Designing an antibody Fv against ribosomal RNA large subunit methyltransferase H

The chemical problem at this site on bacterial ribosomal RNA large subunit methyltransferase H was how to grip a mostly helical surface rich in both acidic and basic side chains. With little hydrophobic area on offer, a binder had to match charges locally and pack against polar residues.

Target: MAKMIFLTVGSLKNKACLALQEEYLGRIRHYTSCELIEARDATQKIPESENLLKKIGSGDFVVLLDEKGKTVSSTGLAQQIQKWNGQGLKRVVWIVGGAFGVAEEIKKKANLVLSLSSLTLPHELARVVFFEQIYRAFTILKGEKYHHE

Starting Fv: VH: EVQLQESGPSLVKPSQTLSLTCSVTGDSLKDVMWSWIRKFPGNKLEYMGYIYDPDNKNYHPSLKSRISITRDTSKNQYYLQLNSVTTEDTATYYCASFEGDVWGAGTTVTVSS VL: DIVLTQSPATLSVTPGDSVSLSCRASQSIRVSLHWYQQKSHESPRLLIKYNFLLNSGIPSRFSGSGSGTDFTLSINSVETEDFGMYFCQQVFSVHQTFGGGTKLEIK

Structure prediction before any mutation:
Amino acid sequence: MAKMIFLTVGSLKNKACLALQEEYLGRIRHYTSCELIEARDATQKIPESENLLKKIGSGDFVVLLDEKGKTVSSTGLAQQIQKWNGQGLKRVVWIVGGAFGVAEEIKKKANLVLSLSSLTLPHELARVVFFEQIYRAFTILKGEKYHHE
Amino acid sequence: EVQLQESGPSLVKPSQTLSLTCSVTGDSLKDVMWSWIRKFPGNKLEYMGYIYDPDNKNYHPSLKSRISITRDTSKNQYYLQLNSVTTEDTATYYCASFEGDVWGAGTTVTVSS
Amino acid sequence: DIVLTQSPATLSVTPGDSVSLSCRASQSIRVSLHWYQQKSHESPRLLIKYNFLLNSGIPSRFSGSGSGTDFTLSINSVETEDFGMYFCQQVFSVHQTFGGGTKLEIK
Repeated sequence: MAKMIFLTVGSLKNKACLALQEEYLGRIRHYTSCELIEARDATQKIPESENLLKKIGSGDFVVLLDEKGKTVSSTGLAQQIQKWNGQGLKRVVWIVGGAFGVAEEIKKKANLVLSLSSLTLPHELARVVFFEQIYRAFTILKGEKYHHE
Repeated sequence: EVQLQESGPSLVKPSQTLSLTCSVTGDSLKDVMWSWIRKFPGNKLEYMGYIYDPDNKNYHPSLKSRISITRDTSKNQYYLQLNSVTTEDTATYYCASFEGDVWGAGTTVTVSS
Repeated sequence: DIVLTQSPATLSVTPGDSVSLSCRASQSIRVSLHWYQQKSHESPRLLIKYNFLLNSGIPSRFSGSGSGTDFTLSINSVETEDFGMYFCQQVFSVHQTFGGGTKLEIK
């Protein structure tokens, strides 16, 4: 199973969001090897995206979360993760941008660009929603009652 | 409301295997991760490990060679097995939810000849 | 293992005092710290999860602060039912650990 790298911008400042991030990360670690990497934030999009690029390795499968990406259902996200497991990928890097979004160079390096929702979300809440959806995807793959459908 | 209750022997001889059962009752389907924790004489707490499913378990490294945590979801029961016990394994044993918001009443186990 | 050091070992106070209990981690655990109360002959009671989230049914006089390696449990205006042992627990690592505890006792 590929290691999941959650590459994010800076630390969360809202205490409730920070606590929820840690709760979902703790739950995700029970399903798969994963690591949170908090790249240094910046005051502008391009320098911030350069900090993200420094954390992406050669041969990484890069998934970018972007409002304009392909919208997936919770079941669709689970199916995508299952597909990667079948492909023998070594590292899957999920990029969650900051308040500025990401520069075009990051979009060009992405192997897949996904959107969690057609709604615009504050970046800290979007990060929490992302971790909840990854956790939910694993519960779907295991047939657990957390996901109701 | 979810309730947890530990059961098993209160006395075990050295070198034997300690076997405990955690029974889960109430509306328990919210949480699927369960832990075993023990409290030694002198109020020291040790997190022993947890189980999510048969392929997803984690044990404290100091216990790894001696401990087994298993489950039977059809009975809503979780089991602790600790092999080759010594007097240093004398403690009150608790089962608890992973988040720590629900604990059993605890069961005291003495390891003595 | 991540070592949690609680101080003081014992804290004697009069009801109505405000107190702070310390928990220090041997490495950064971000905010992945829980606080428990345990009274004699009872199971531990979760007070605060992830340093900031007050557990259901816990009075608002309890609060957590800090991050990284230094954490504080604050009790604003201690009540007689608050006396007992207090433990911190880190949930940052899959190999979770507890602090040695602080006894809060009546002066």

Binder residues carry a VH or VL label, unlabelled residues belong to the target, and numbering is sequential along each chain. Every structure here was predicted, and every effect came from a computed assessment of the interface, with nothing measured.

In the starting model, VL lay along the stretch from K15 to E23, while VH covered R27, H30, Y31, K142 and E144. Each mutant was built on, and compared with, the best design up to that point, called the parent sequence.

1. With VL S32D, VL F52Y and VL L53E, predicted affinity sank far below that of the parent sequence. VL S32 had hydrogen-bonded to E22, while VL F52 and VL L53 in CDR-L2 had rested against K15 and A19. The mutant could not be placed reliably, so its contacts were unknown, but an aspartate facing E22 would plausibly turn a hydrogen bond into repulsion.

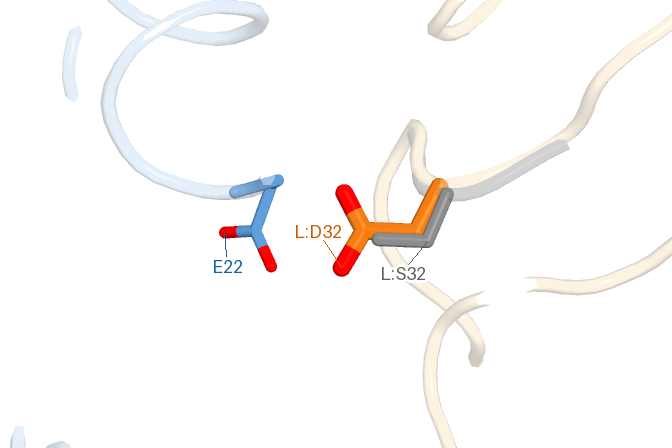
VL S32D is overlaid on the parent pose near E22, with the old side chain gray, the new one orange and the target blue. The close-ups each come from a single predicted structure, whose polar contacts are dashed; the text goes by what most predictions agree on, which may be fewer bonds.

2. VH L29I, VL R30S and VL F52Y made the Fv a much poorer predicted binder, with no dependable pose. VH L29 had made no steady contact, whereas VL R30 in CDR-L1 had packed against E22 and formed a salt bridge with it. Serine offers neither that reach nor that charge, although the hydroxyl added at VL 52, near K15, may also have mattered.

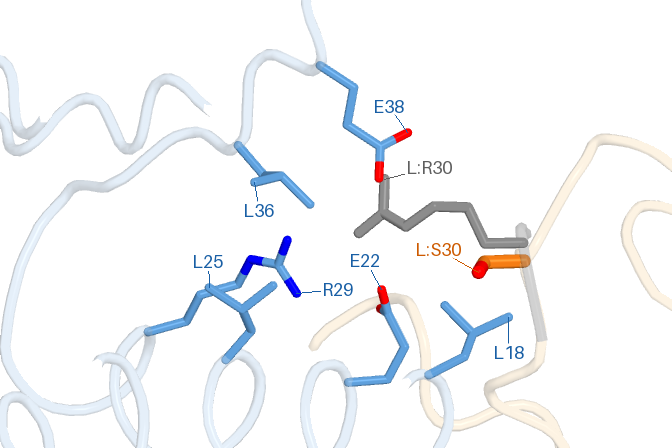
VL R30S is shown with target residues including L18, E22, R29 and L36.

3. VH F98Q, VL V31F and VL F52A gave what was expected to be a far looser binder. Two aromatic contacts were removed together, VH F98 on H30 and VL F52 on K15, and a bulky ring replaced the valine lying against L18 and E22. Lost packing or crowding could have been responsible, but the modelled complex was too uncertain to say which.

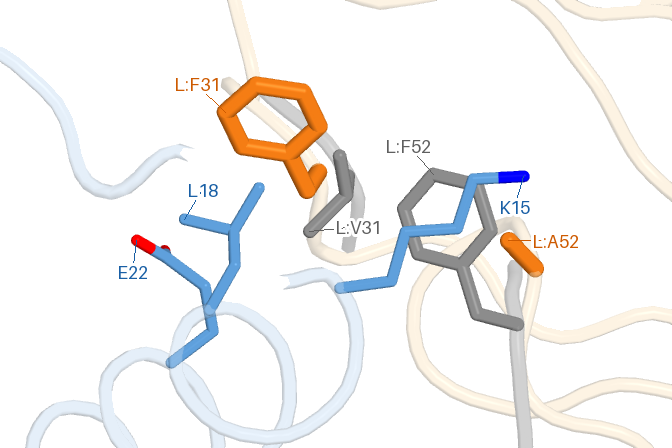
VL V31F and VL F52A appear beside K15, L18 and E22.

4. Between the parent sequence and the mutant carrying VH M33L, VH Y52V and VL F92D, the better predicted binder was the parent. VH M33 had touched H30, VH Y52 in CDR-H2 had packed against and hydrogen-bonded to Y31 and E144, and VL F92 had only grazed R29. No clear pose emerged, though a short valine would probably cover less of the target than tyrosine did.

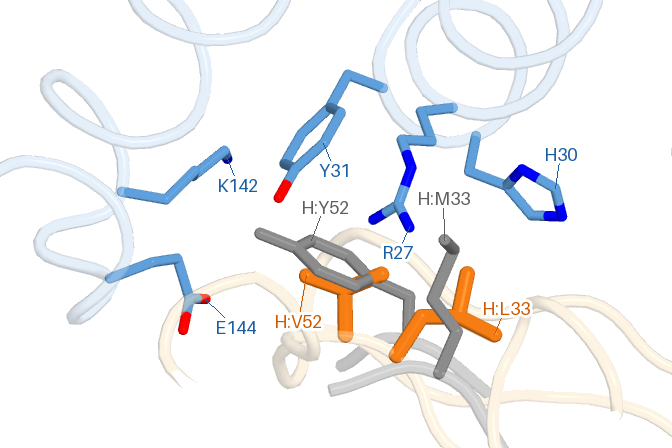
VH Y52V and VH M33L are drawn with R27, H30, Y31, K142 and E144.

5. Introducing VH M33I, VL Y50R and VL F52H sharply lowered computed affinity and left the binding mode unresolved. VL Y50 in CDR-L2 had lain across A19, E22 and E23. Arginine might seem a natural partner for those glutamates, but a flexible chain may be a poor substitute for a flat ring on a helix. The other changes altered side chains touching H30 and K15, so the cause was not isolated.

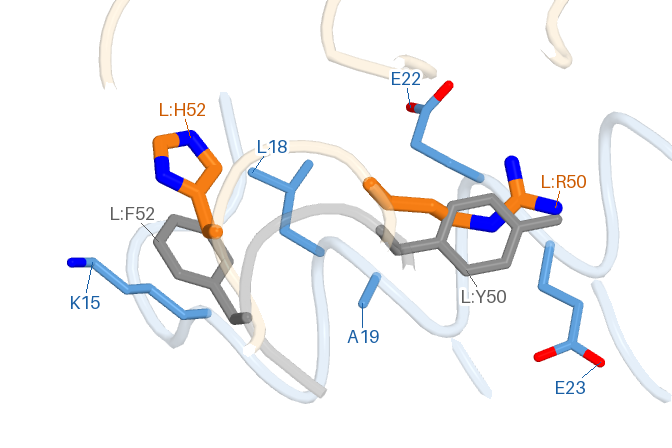
VL Y50R and VL F52H are shown with K15, L18, A19, E22 and E23.

6. With VH V32H, VH Y52D and VL L53W, predicted binding went down steeply. VH V32 had lacked a steady partner, but the aspartate at VH 52 replaced a hydrogen-bond partner of E144 with a like charge, and tryptophan added considerable bulk where VL L53 had met A19. Without a trustworthy pose, repulsion and crowding remained only reasonable guesses.

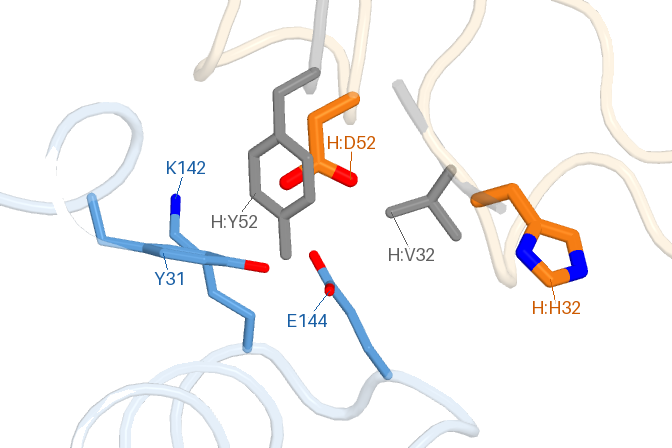
VH Y52D and VH V32H appear with Y31, K142 and E144.

7. The predicted affinity of the VH D55E, VH N58Y and VH F98W mutant rose above that of the parent sequence. In CDR-H3, phenylalanine had packed on H30 alone, while tryptophan also reached G26 and hydrogen-bonded to H30. Elsewhere, VL F92 gained a backbone hydrogen bond to R29, and VH Y50 lost its hydrogen bond to H30. Neither changed CDR-H2 position held a steady contact before or after, making the larger indole ring the likeliest contributor, though it was never tested alone. All three changes were carried forward.

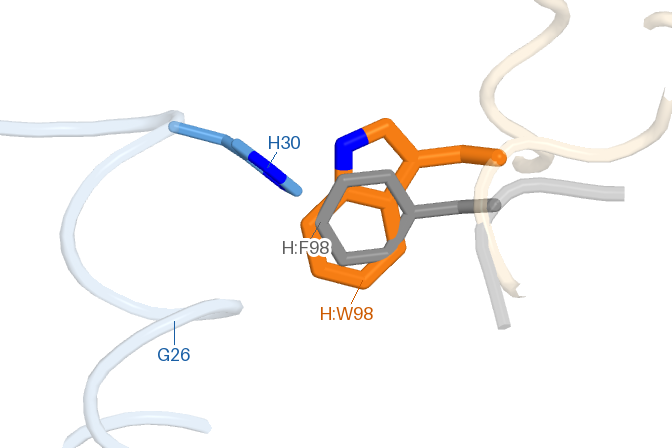
VH F98W is shown beside G26 and H30.

8. VH E99G, VL Y50P and VL F52I made the Fv a far poorer binder in the prediction, which settled on no reliable pose. VH E99 had formed a salt bridge with R27 while sitting close to the like-charged E23, and glycine would remove both interactions. CDR-L2 also lost both rings that had covered the helix from K15 to E23, and proline may have distorted that loop.

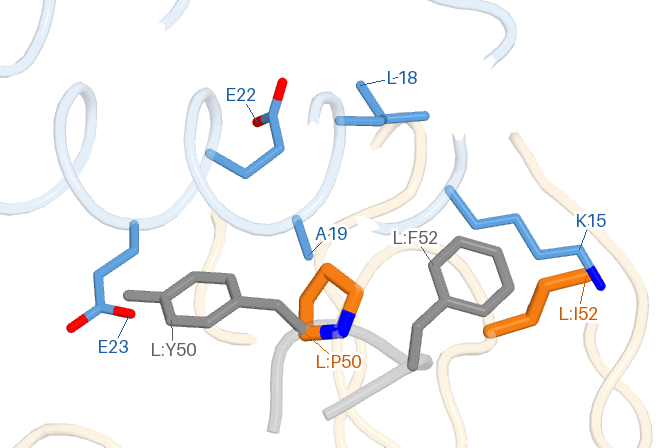
VL Y50P and VL F52I are drawn with K15, L18, A19, E22 and E23.

9. VH Y52V, VL Y50L and VL F52D were predicted to make the binder much looser. Three aromatic residues went at once: the VH tyrosine hydrogen-bonded to E144, the VL tyrosine spanning A19, E22 and E23, and the VL phenylalanine on K15. Aspartate could in principle pair with K15, but no credible pose supported that, and the smaller side chains probably gave up too much packing.

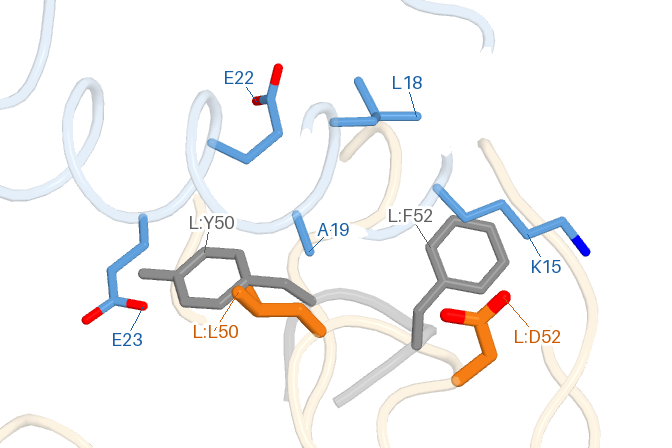
VL Y50L and VL F52D appear alongside K15, L18, A19, E22 and E23.

10. Of the parent sequence and the VL V31I, VL Y50A and VL F92Y mutant, the parent was by far the better modelled binder. VL V31 had packed on L18 and E22, and VL F92 had made a backbone hydrogen bond to R29. Both changed conservatively, so suspicion fell mainly on cutting VL Y50 back to a methyl group, although the new contacts could not be established.

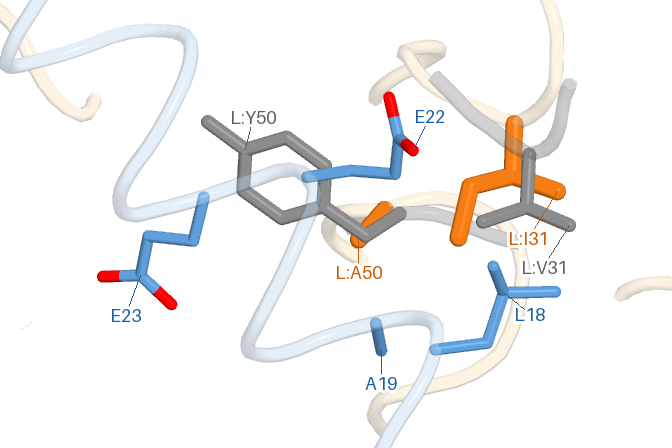
VL V31I and VL Y50A are shown with L18, A19, E22 and E23.

11. Introducing VH D31N, VL N55L and VL V94D raised predicted affinity. VH D31 in CDR-H1 had pressed against the like-charged E144, whereas asparagine made no steady contact. VL D94 in CDR-L3 brushed R29 and H30, where valine had held no contact, and VL 55 stayed off the interface. Elsewhere, VH L29 came to pack on K145, framework VL K49 gained packing and a salt bridge with E23, and VH E99 no longer sat close to E23. Better charge matching was a plausible explanation, and this mutant became the parent sequence.

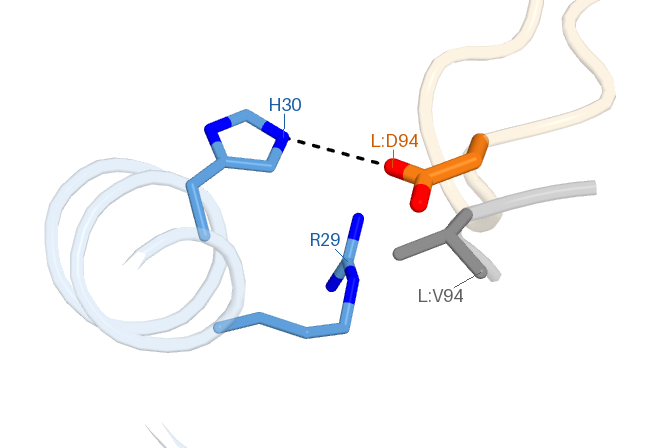
VL V94D is drawn with R29 and H30.

12. With VH K30I, VH Y50E and VL R30M, computed binding fell a long way, and the pose became uncertain. VH K30 had packed on Y146 near the like-charged R27, and VH Y50 had rested on H30. Any relief of repulsion was apparently outweighed, perhaps by losing that ring or the salt bridge from VL R30 to E22, which methionine cannot form.

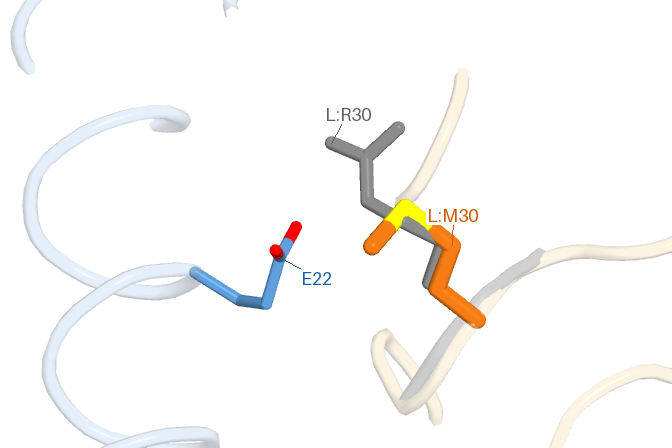
VL R30M is overlaid on the parent pose beside E22.

13. For VH D27E, VH D53Y and VL S32D, expected affinity dropped far below that of the parent sequence. VH D27 had formed a salt bridge with K145, while VH D53 and VL S32 had only lightly touched K142 and E22, respectively. No placement was convincing, but the result echoed the first mutant, again suggesting that an acid beside E22 was unwelcome.

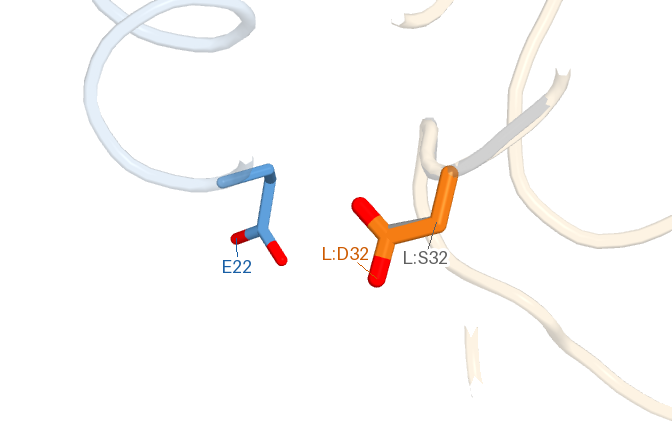
VL S32D is superimposed on the parent pose next to E22.

14. VH Y52F, VL Y50H and VL L53I made the Fv a much poorer predicted binder. Phenylalanine lacks the hydroxyl that VH Y52 had offered E144, histidine is smaller and more polar than the tyrosine spanning A19, E22 and E23, and isoleucine reshapes the side chain facing A19. The complex was poorly defined, but VL Y50 was a recurring suspect.

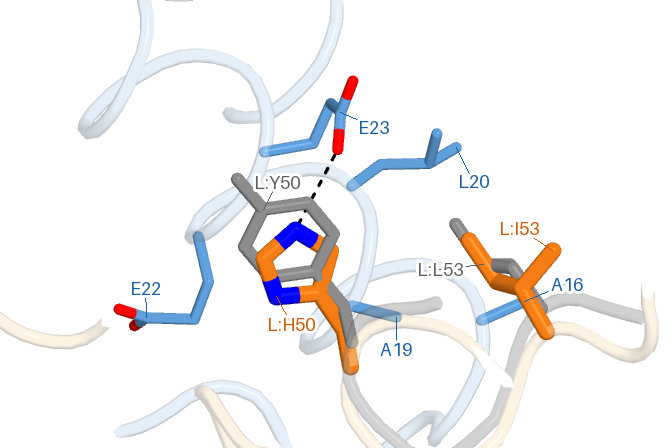
VL Y50H and VL L53I appear with A16, A19, L20, E22 and E23.

15. VH D27E, VL Y50F and VL V91I produced a far looser binder in the model, with no dependable pose. The original residues had supplied the salt bridge to K145, packing from A19 to E23, and a backbone hydrogen bond to R29. Such conservative replacements could in principle have kept all of these, so the contacts did not explain so large a loss.

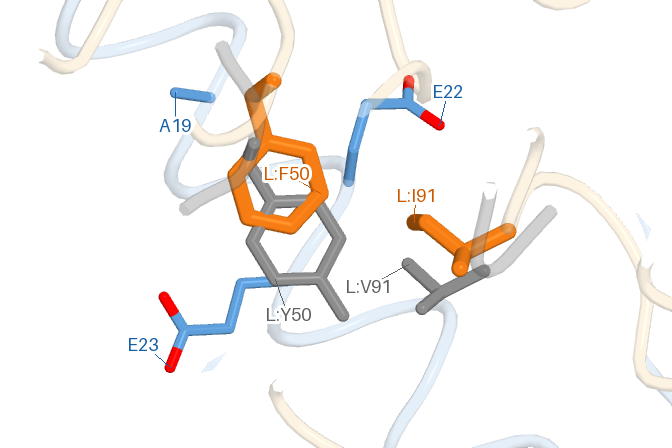
VL Y50F and VL V91I are shown with A19, E22 and E23.

16. Between the parent sequence and the VH M33A, VL L53V and VL V91T mutant, the better predicted binder was the mutant. VH A33 still packed on H30, VL V53 only grazed A19 where leucine had packed, and VL T91 kept the backbone hydrogen bond to R29. VH Y52 gained packing on H30, as did VL R30 on L36. VL K49 lost its packing on E23 but also its proximity to the like-charged R27, and VL F52 lost a contact with A19. Smaller side chains may have let the surfaces settle together more comfortably. All three changes were kept.

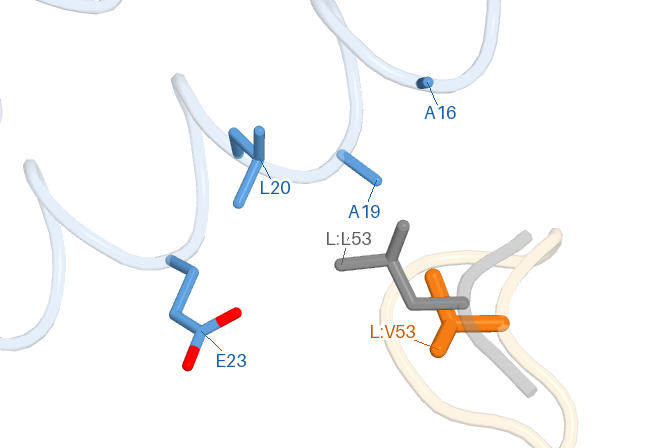
VL L53V is drawn with A16, A19, L20 and E23.

17. Introducing VH L29I, VH K30T and VH Y52L left predicted affinity about level. VH 29 lost its packing on K145, and VH 30 no longer put a positive charge near R27. Leucine at VH 52 kept H30 and Y31 but gave up K142 and E144. Meanwhile, VH E55 gained a salt bridge with K142, VH W98 hydrogen-bonded to H30, and VH D53 came near the like-charged E144. Gains and losses seemingly cancelled, and the parent sequence was retained.

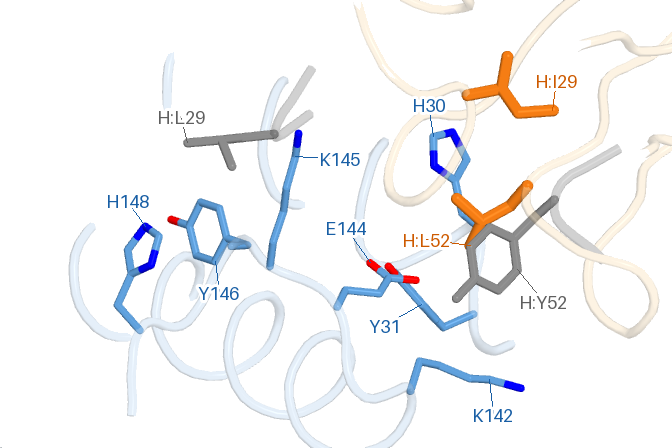
VH Y52L and VH L29I appear with target residues including H30, Y31, E144 and K145.

The best design overall was mutant 16, predicted to bind far better than the starting Fv and modelled with a confident interface. It carried VH D31N, M33A, D55E, N58Y and F98W, together with VL L53V, N55L, V91T and V94D.

Final Fv: VH: EVQLQESGPSLVKPSQTLSLTCSVTGDSLKNVAWSWIRKFPGNKLEYMGYIYDPENKYYHPSLKSRISITRDTSKNQYYLQLNSVTTEDTATYYCASWEGDVWGAGTTVTVSS VL: DIVLTQSPATLSVTPGDSVSLSCRASQSIRVSLHWYQQKSHESPRLLIKYNFVLLSGIPSRFSGSGSGTDFTLSINSVETEDFGMYFCQQTFSDHQTFGGGTKLEIK

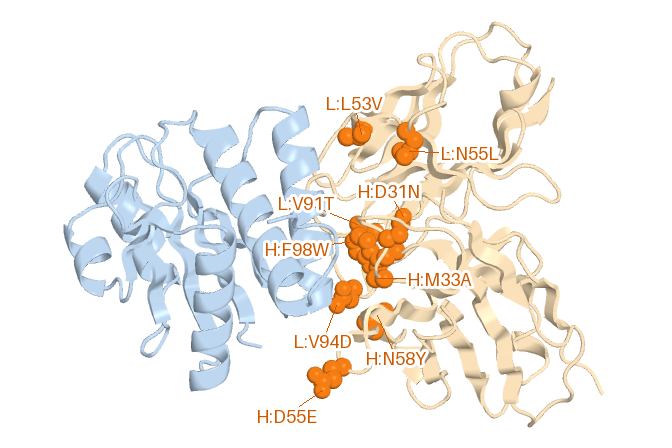
The whole final complex is shown with the target pale blue, the binder pale orange and the side chains that differ from the start as orange spheres.

Because the changes always came in threes, the preferences of single positions are inferences. On the VH side, the predictions favored aromatic packing around H30, supplied by VH W98, VH Y50 and VH Y52, with a small alanine sufficing at VH 33. VH Y52 also hydrogen-bonded to E144, though leucine was tolerated there in one combination. Acids at VH 27 and VH 53 paired with K145 and K142, while a neutral VH 31 avoided repelling E144.

On the VL side, they favored arginine at VL 30 and serine at VL 32 for E22, lysine at VL 49 for E23, tyrosine at VL 50 across the helix, and phenylalanine at VL 52 on K15. R29 was held by backbone hydrogen bonds involving VL 91 and VL 92 and by a salt bridge from VL D94.

The predictions argued against placing acids beside E22 or E144, removing the charge of VL R30, and replacing VL Y50 or VL F52. Every mutant that altered either of those two rings, even conservatively, was predicted to bind far worse.